The target is Ribonuclease H.

Target sequence: MLKIYTDGACTGNPGPGGWGVAIYDGDQERTISGGDADTTNNRMELMAAIEGLRATTEQGVVTLYTDSQYVKNGITNWIQSWKRNGWKTAAKKPVKNKDLWLLLDEAVEGREVQWKWVKGHDGDPGNERADELARAAIA

Starting minibinder sequence: QSRRERDQLQQQAARLSELLRQAERLNRQSQNSENRQMRQQLMQWARQLLDEVQRGEVDNIQEMLDFINDLIEEVQDLIQLLRQQ

Computed backbone of the complex, before any changes:
Amino acid sequence: MLKIYTDGACTGNPGPGGWGVAIYDGDQERTISGGDADTTNNRMELMAAIEGLRATTEQGVVTLYTDSQYVKNGITNWIQSWKRNGWKTAAKKPVKNKDLWLLLDEAVEGREVQWKWVKGHDGDPGNERADELARAAIA
Amino acid sequence: QSRRERDQLQQQAARLSELLRQAERLNRQSQNSENRQMRQQLMQWARQLLDEVQRGEVDNIQEMLDFINDLIEEVQDLIQLLRQQ
Repeated sequence: MLKIYTDGACTGNPGPGGWGVAIYDGDQERTISGGDADTTNNRMELMAAIEGLRATTEQGVVTLYTDSQYVKNGITNWIQSWKRNGWKTAAKKPVKNKDLWLLLDEAVEGREVQWKWVKGHDGDPGNERADELARAAIA
Repeated sequence: QSRRERDQLQQQAARLSELLRQAERLNRQSQNSENRQMRQQLMQWARQLLDEVQRGEVDNIQEMLDFINDLIEEVQDLIQLLRQQ
């Protein structure tokens, strides 16, 4: 079972940010990360999930861990409605961060992704690792 | 600094709560069935987040502030839409 831990960090809104991914295949760890000089926390959380899924396309079933309520709510509650209504909010305005939501939807297509929400800073080693990577990647 | 962020979170949560009550009343009075499920989901989502703030279940204050401020904007936009119909 492949486990993908993701996290985003940003020093402002907007401001310099980073995203981090820790991928575990049993005892084996892979990490990836990246920075963005002008971004938000929510965009970095989305980027982490996107990049984590892109790095694991060869796996049939993956579990993706995030502490982002924004990502979790979008995936579990909103994305299907957005796809049906042309990516509009309840007030019929364009969905914020549509560009990244489209990339995330593409990364999930044809895959079995088990989404797991974790409480941030609650001692989970994978979540702590992803957090460290995200913060280190901030320019 | 963390105390200032938590105080701001409580202020914005209170603001969202007041707006949410107004949106719920207007939504119950609306006869427009278009996007009704999305409107109900937005309000349910806002209530769930407000409950988390009230119980002190906030892991990252700045992330929650960003999220609540976005919801305030969406709920305000919904109120404006419902009043024009």

All structures and binding outcomes described here are computed predictions, and none has been measured.

What happens when Q62→S shortens a side chain in the binder's third helix?

Result: The mutant scores level with the starting design, which remains the running best. Q62 has no lasting contact with the target, and serine only grazes the target's N13. Neither side chain appears to contribute much.

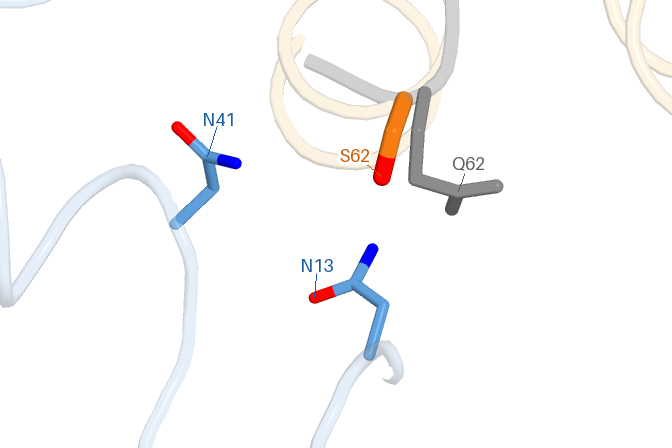
Q62→S is shown near target residues N13 and N41, with the old side chain in gray, the new one in orange and the target's residues in blue. The close-ups each come from a single predicted structure, whose polar contacts are dashed; only those that persist from model to model count as bonds in the text.

How does the binder respond to losing a loop charge through E34→Q?

Result: It scores about the same as the running best, so E34 stays. Glutamate packs against the target's K92 and forms a salt bridge with it, whereas glutamine offers that lysine a hydrogen bond. A neutral polar partner seems an adequate substitute here.

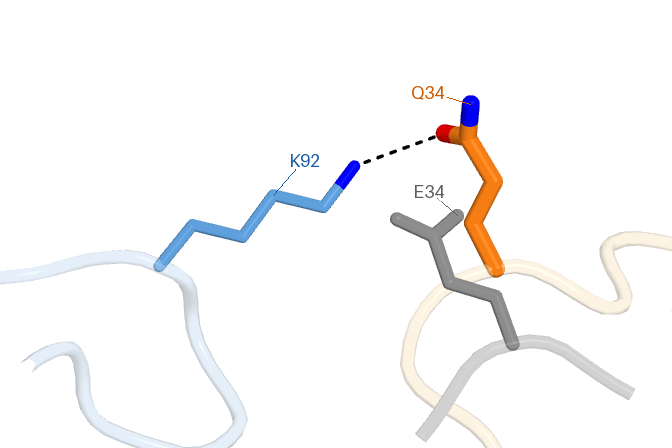
E34→Q is shown with the target's K92.

What comes of D77→E, which lengthens an acidic side chain in the binder's third helix?

Result: The score hardly moves, and the edit is dropped. Glutamate still lies against the target's K93 but lacks the salt bridge that aspartate makes. That charge pair may be worth little, as is common where water competes for both partners.

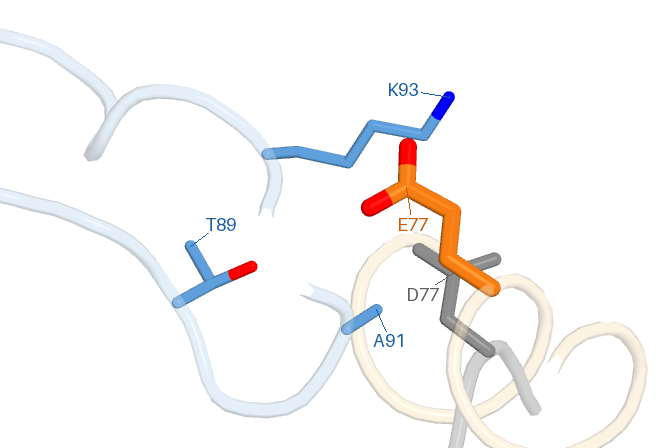
D77→E is shown with target residues T89, A91 and K93.

How does E52→D, a shorter acid in the binder's second helix, compare?

Result: It ties with the running best, which is retained. E52 hydrogen bonds to the target's Q69, while aspartate, one carbon shorter, scarcely reaches it. The predicted binding does not seem to depend on this bond.

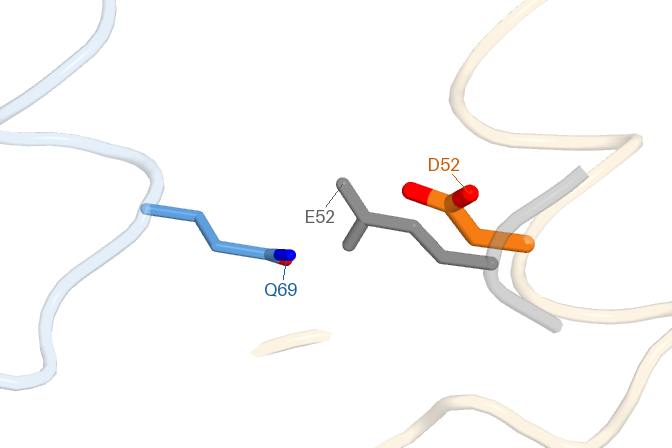
E52→D is shown with the target's Q69.

What does E63→P do in the binder's third helix?

Result: The mutant scores on a par with the running best and is set aside. E63 hydrogen bonds to the target's S68 but sits close to its acidic E45 and D67. Proline gives up both the bond and the like-charge pairing, and rests on the target's N41. Elsewhere, binder D70 gains a hydrogen bond to target N42, and binder D66 loses one to target N13. These gains and losses may cancel.

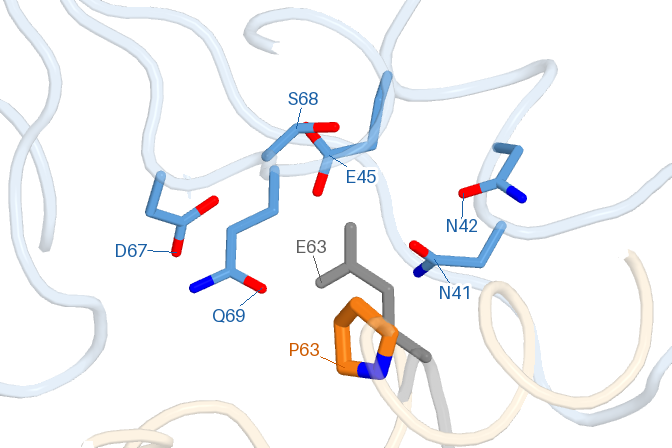
E63→P is shown with target residues N41, N42, E45, D67, S68 and Q69.

What follows from L81→Y, near the end of the binder's third helix?

Result: This mutant scores far above the running best and takes its place. Leucine packs against A91 in a target loop, and tyrosine covers both A91 and K92. Its broad ring plausibly suits the alanine methyl group and the hydrocarbon stem of the lysine.

Other contacts change too. Binder N35 settles against target K92, and binder Q41 bonds to the backbone of target N77. Binder E63 moves from the target's E45 and S68 toward Q69, while binder E52 loses its bond to Q69. Part of the gain may come from this wider adjustment.

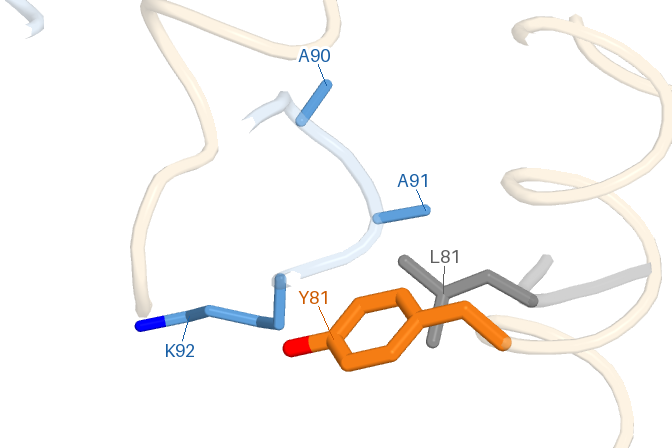
L81→Y is shown with target residues A90, A91 and K92.

How do E34→M in the binder's loop and Y81→K in its third helix fare together?

Result: The pair scores far below the running best, so E34 and Y81 remain. Methionine loses the packing and salt bridge with the target's K92, and lysine only brushes A91 and K92, where tyrosine packs. The binder shifts, with its M38 leaving target W78 and T89, and its Q41 bonding to target S81 instead of the N77 backbone. Removing an acid and adding a base probably suits this lysine-rich target loop poorly, though the cost cannot be divided between the edits.

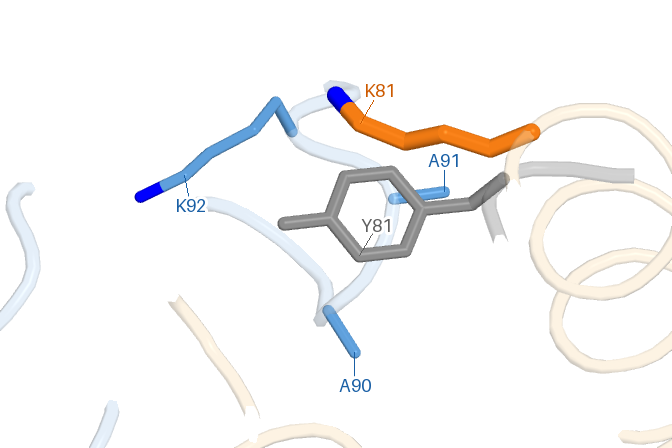
Y81→K is shown with target residues A90, A91 and K92.

What is the effect of F67→I, in the middle of the binder's third helix?

Result: The mutant scores above the running best and succeeds it, carrying Y81 along. Isoleucine packs against the target's Q69 and Y70, just as phenylalanine does, so its direct partners do not explain the gain. The smaller side chain may let the helices seat differently: binder M38 gains contact with target S81, and binder E63 regains its bond to S68, albeit near the acidic E45 again. Binder L42 loses contact with target A90, and binder D77 its salt bridge with K93.

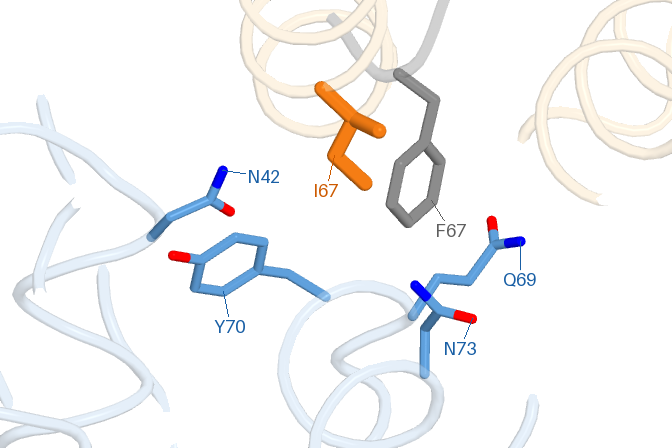
F67→I is shown with target residues N42, Q69, Y70 and N73.

What happens when Q41→D and L42→E put neighboring acids into the binder's second helix?

Result: Together they score above the running best, and both are carried forward with I67 and Y81. Before the edits, binder Q41 and L42 lie against the target's W78, and Q41 bonds to the N77 backbone. Afterward, D41 packs against and hydrogen bonds to target S81 and forms a salt bridge with R84. E42 rests on target T89 and A90 and bonds to the A90 backbone.

The binder's N35 and R39 also gain contact with A90, while its M38 leaves W78 and meets N85. Trading tryptophan packing for polar partners seems to suit this positively charged region, but neither edit can be credited alone.

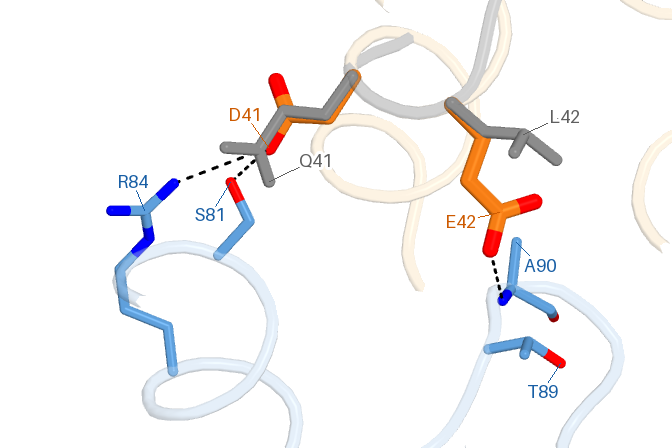
Q41→D and L42→E are shown with target residues S81, R84, T89 and A90, with the old binder laid onto the new pose.

Does the extra reach of D70→E matter in the binder's third helix?

Result: The score is essentially unchanged, and D70 stays. Both acids pack against the target's K96, but only aspartate forms a salt bridge with it. A new backbone hydrogen bond from binder N60 to target Q69 may offset the loss, or the bridge may simply count for little.

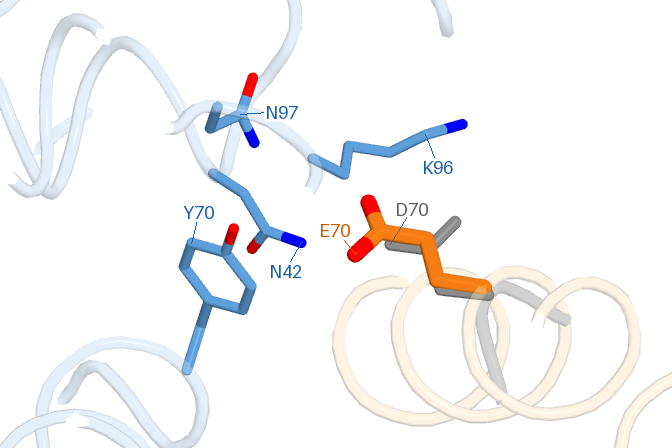
D70→E is shown with target residues N42, Y70, K96 and N97.

How does the binder do with D77→M and L78→M, side by side in its third helix?

Result: It scores below the running best, and neither edit is kept. M77 lies against the target's K93 without aspartate's salt bridge. M78, like leucine, only skims target A90 and A91, and binder E42 loses its packing on T89. Since D77→E gives up the same bridge without penalty, the cause could be the missing negative charge, the edit at 78 or the disturbed loop contact.

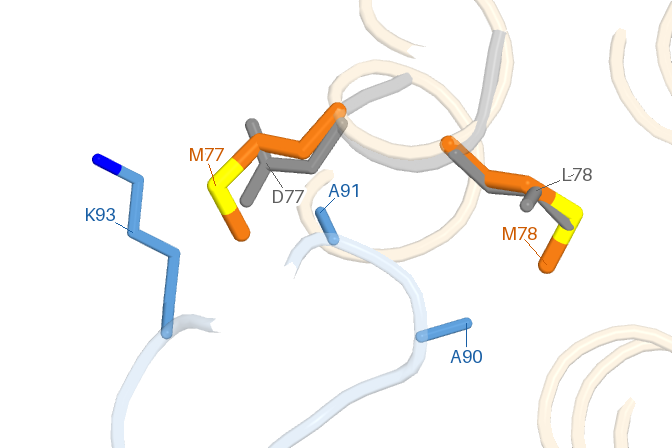
D77→M and L78→M are shown with target residues A90, A91 and K93.

What if D70→E is combined with E74→F, one turn along the same binder helix?

Result: The combination falls below the running best and is discarded. E70 again touches the target's K96 without a salt bridge. F74 packs on target T89 as glutamate does, but binder E42 loses its own contact with T89. D70→E alone makes no real difference, which points to E74→F, at least in this pairing. The ring may crowd the threonine, or an acid may be preferable among the loop's lysines.

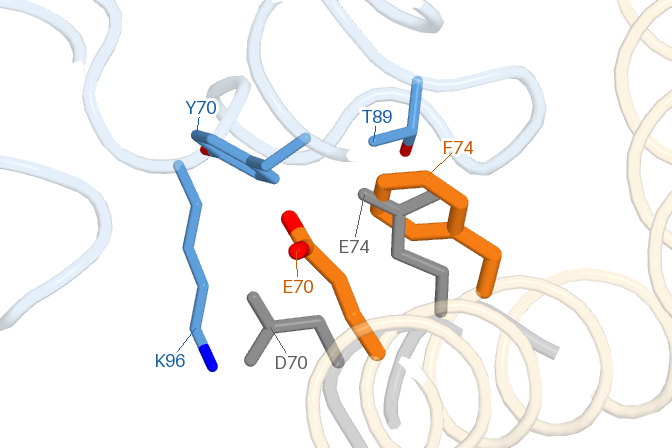
D70→E and E74→F are shown with target residues Y70, T89 and K96.

Where do E63→F and I67→V, both in the binder's third helix, leave the design?

Result: They score below the running best, which keeps E63 and I67. Here E63 hydrogen bonds to the target's S68 and to the backbone of Q69 and Y70. Phenylalanine cannot make these bonds and lies against target N41 and E45 instead. Valine touches only Y70, whereas isoleucine now spans target Q69, Y70 and W78. Binder D59 also loses its bond to the target's G120 backbone. Relief from the like charge of E45 apparently fails to make up for these losses, though neither edit is tested alone.

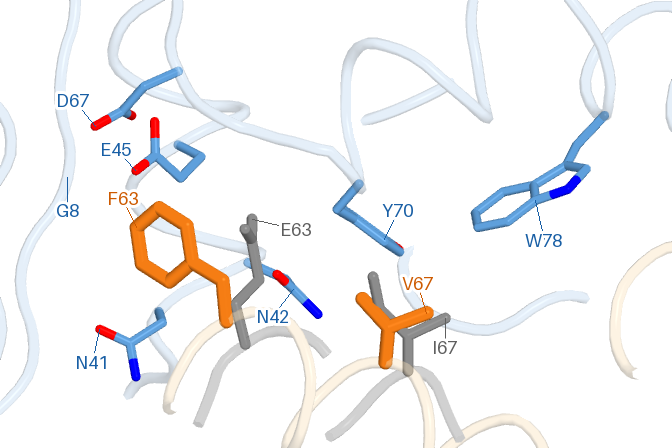
E63→F and I67→V are shown with target residues G8, N41, N42, E45, D67, Y70 and W78.

What is the outcome of D70→Y with Y81→F in the binder's third helix?

Result: This mutant scores below the running best, so both edits are dropped. Binder Y70 packs against the target's W78 and K96 but has no charge to pair with the lysine. F81 keeps tyrosine's contact with target A91 while lacking its hydroxyl. Binder E42 also comes away from target T89, and binder D59 from K119. The lost acid, the added bulk or the missing hydroxyl could each be responsible.

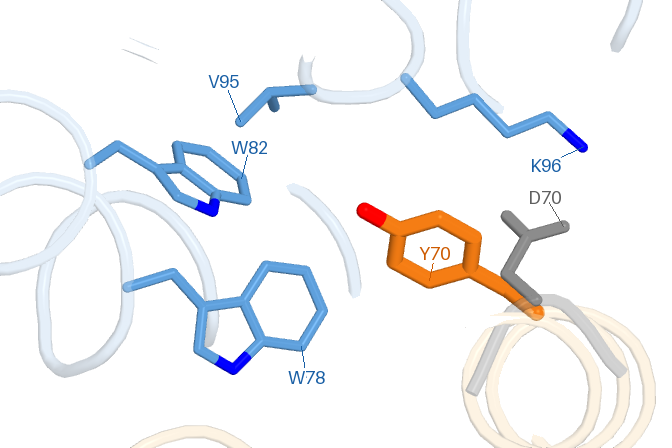
D70→Y is shown with target residues W78, W82, V95 and K96.

How does a polar side chain, introduced by I67→N, do in the binder's third helix?

Result: It scores about even with the running best, and I67 is retained. Asparagine keeps contact with the target's Y70, gives up Q69 and W78, and hydrogen bonds to N42. Binder E63 also escapes the like charge of target E45. These polar gains may balance the lost packing, suggesting that the position need not be hydrophobic.

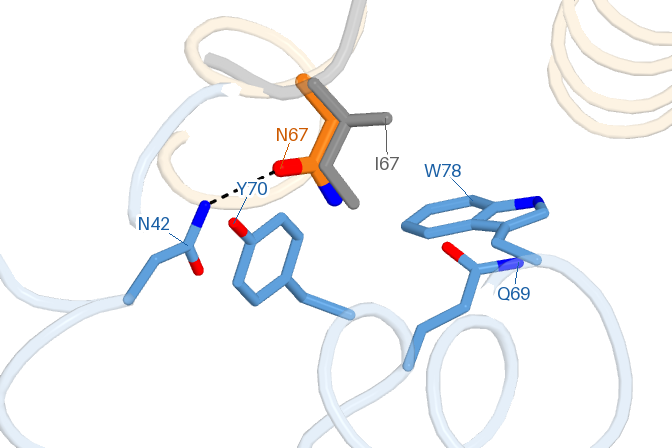
I67→N is shown with target residues N42, Q69, Y70 and W78.

What changes when E52→I puts a hydrophobic residue in the binder's second helix?

Result: No real difference in score emerges, and the running best stands. In this design E52 only grazes the target's Q69 and N73, and isoleucine makes no lasting contact. The position seems too peripheral for its chemistry to matter.

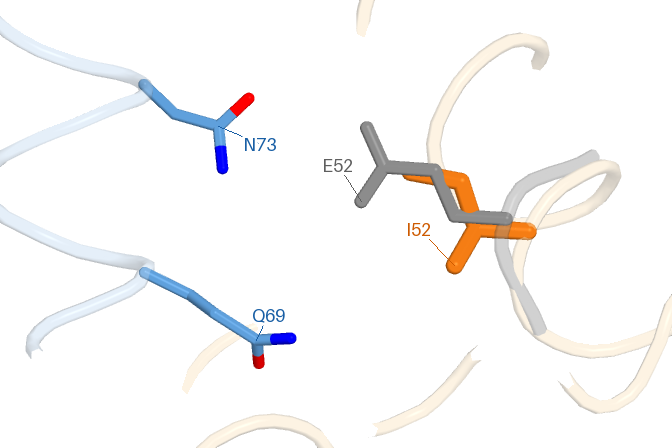
E52→I is shown with target residues Q69 and N73.

And how does E52→D fare in a binder that now carries D41, E42, I67 and Y81?

Result: The mutant matches the running best and is not adopted. Aspartate loses even glutamate's faint contact with the target's Q69 and N73, and binder I67 slips off Q69 at no evident cost. Position 52 again appears tolerant.

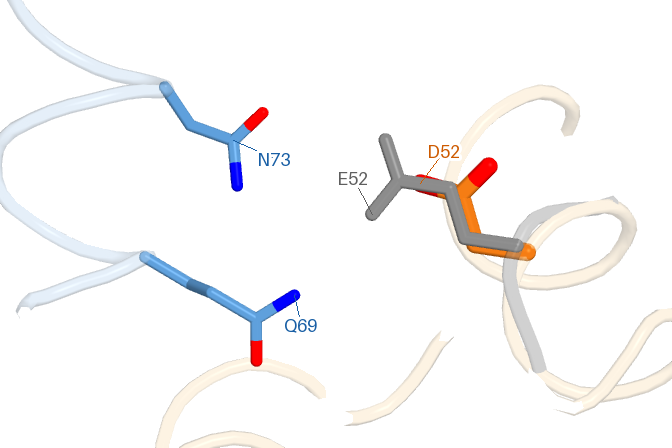
E52→D is shown with target residues Q69 and N73.

The best design overall carries Q41→D, L42→E, F67→I and L81→Y. It scores far above the starting design, and its interface is predicted with confidence.

Final sequence: QSRRERDQLQQQAARLSELLRQAERLNRQSQNSENRQMRQDEMQWARQLLDEVQRGEVDNIQEMLDIINDLIEEVQDLIQYLRQQ

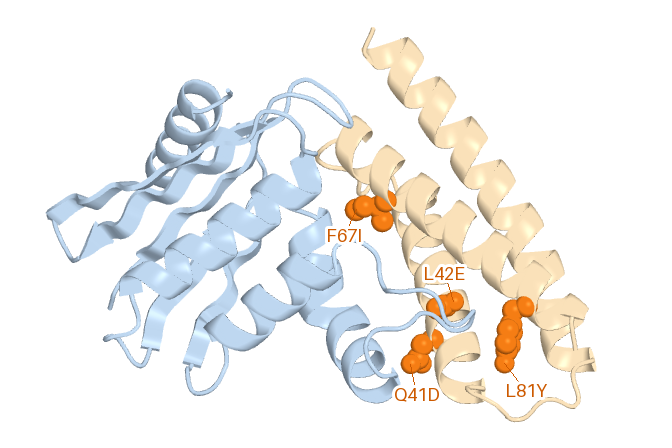
The final complex is shown with the target in pale blue, the binder in pale orange and the side chains that differ from the start as orange spheres.

The predictions favor a binder that closely follows the target's loop from T89 to K93. Tyrosine at binder position 81, against target A91, gives the largest gain. Acids at binder 41 and 42 are favored as a pair, reaching target S81 and R84 and the A90 backbone. Binder M38 and W45, neither of them varied, supply packing along the target's stretch from N77 to A90.

Beside the target's Y70, the predictions prefer isoleucine to phenylalanine at binder 67, and asparagine does about as well as isoleucine. Binder E63 hydrogen bonds nearby, although proline is tolerated there in the starting design. Acids at binder 34, 70 and 77 complement the target's K92, K96 and K93, yet each salt bridge can be lost to a conservative edit. Binder positions 52 and 62 appear to matter little.

The predictions disfavor hydrophobic replacements for the acids at binder 34, 63, 70, 74 and 77, as well as lysine at 81. All of these come from paired edits, so they are cautions about combinations, with the clearest individual evidence against phenylalanine at 74.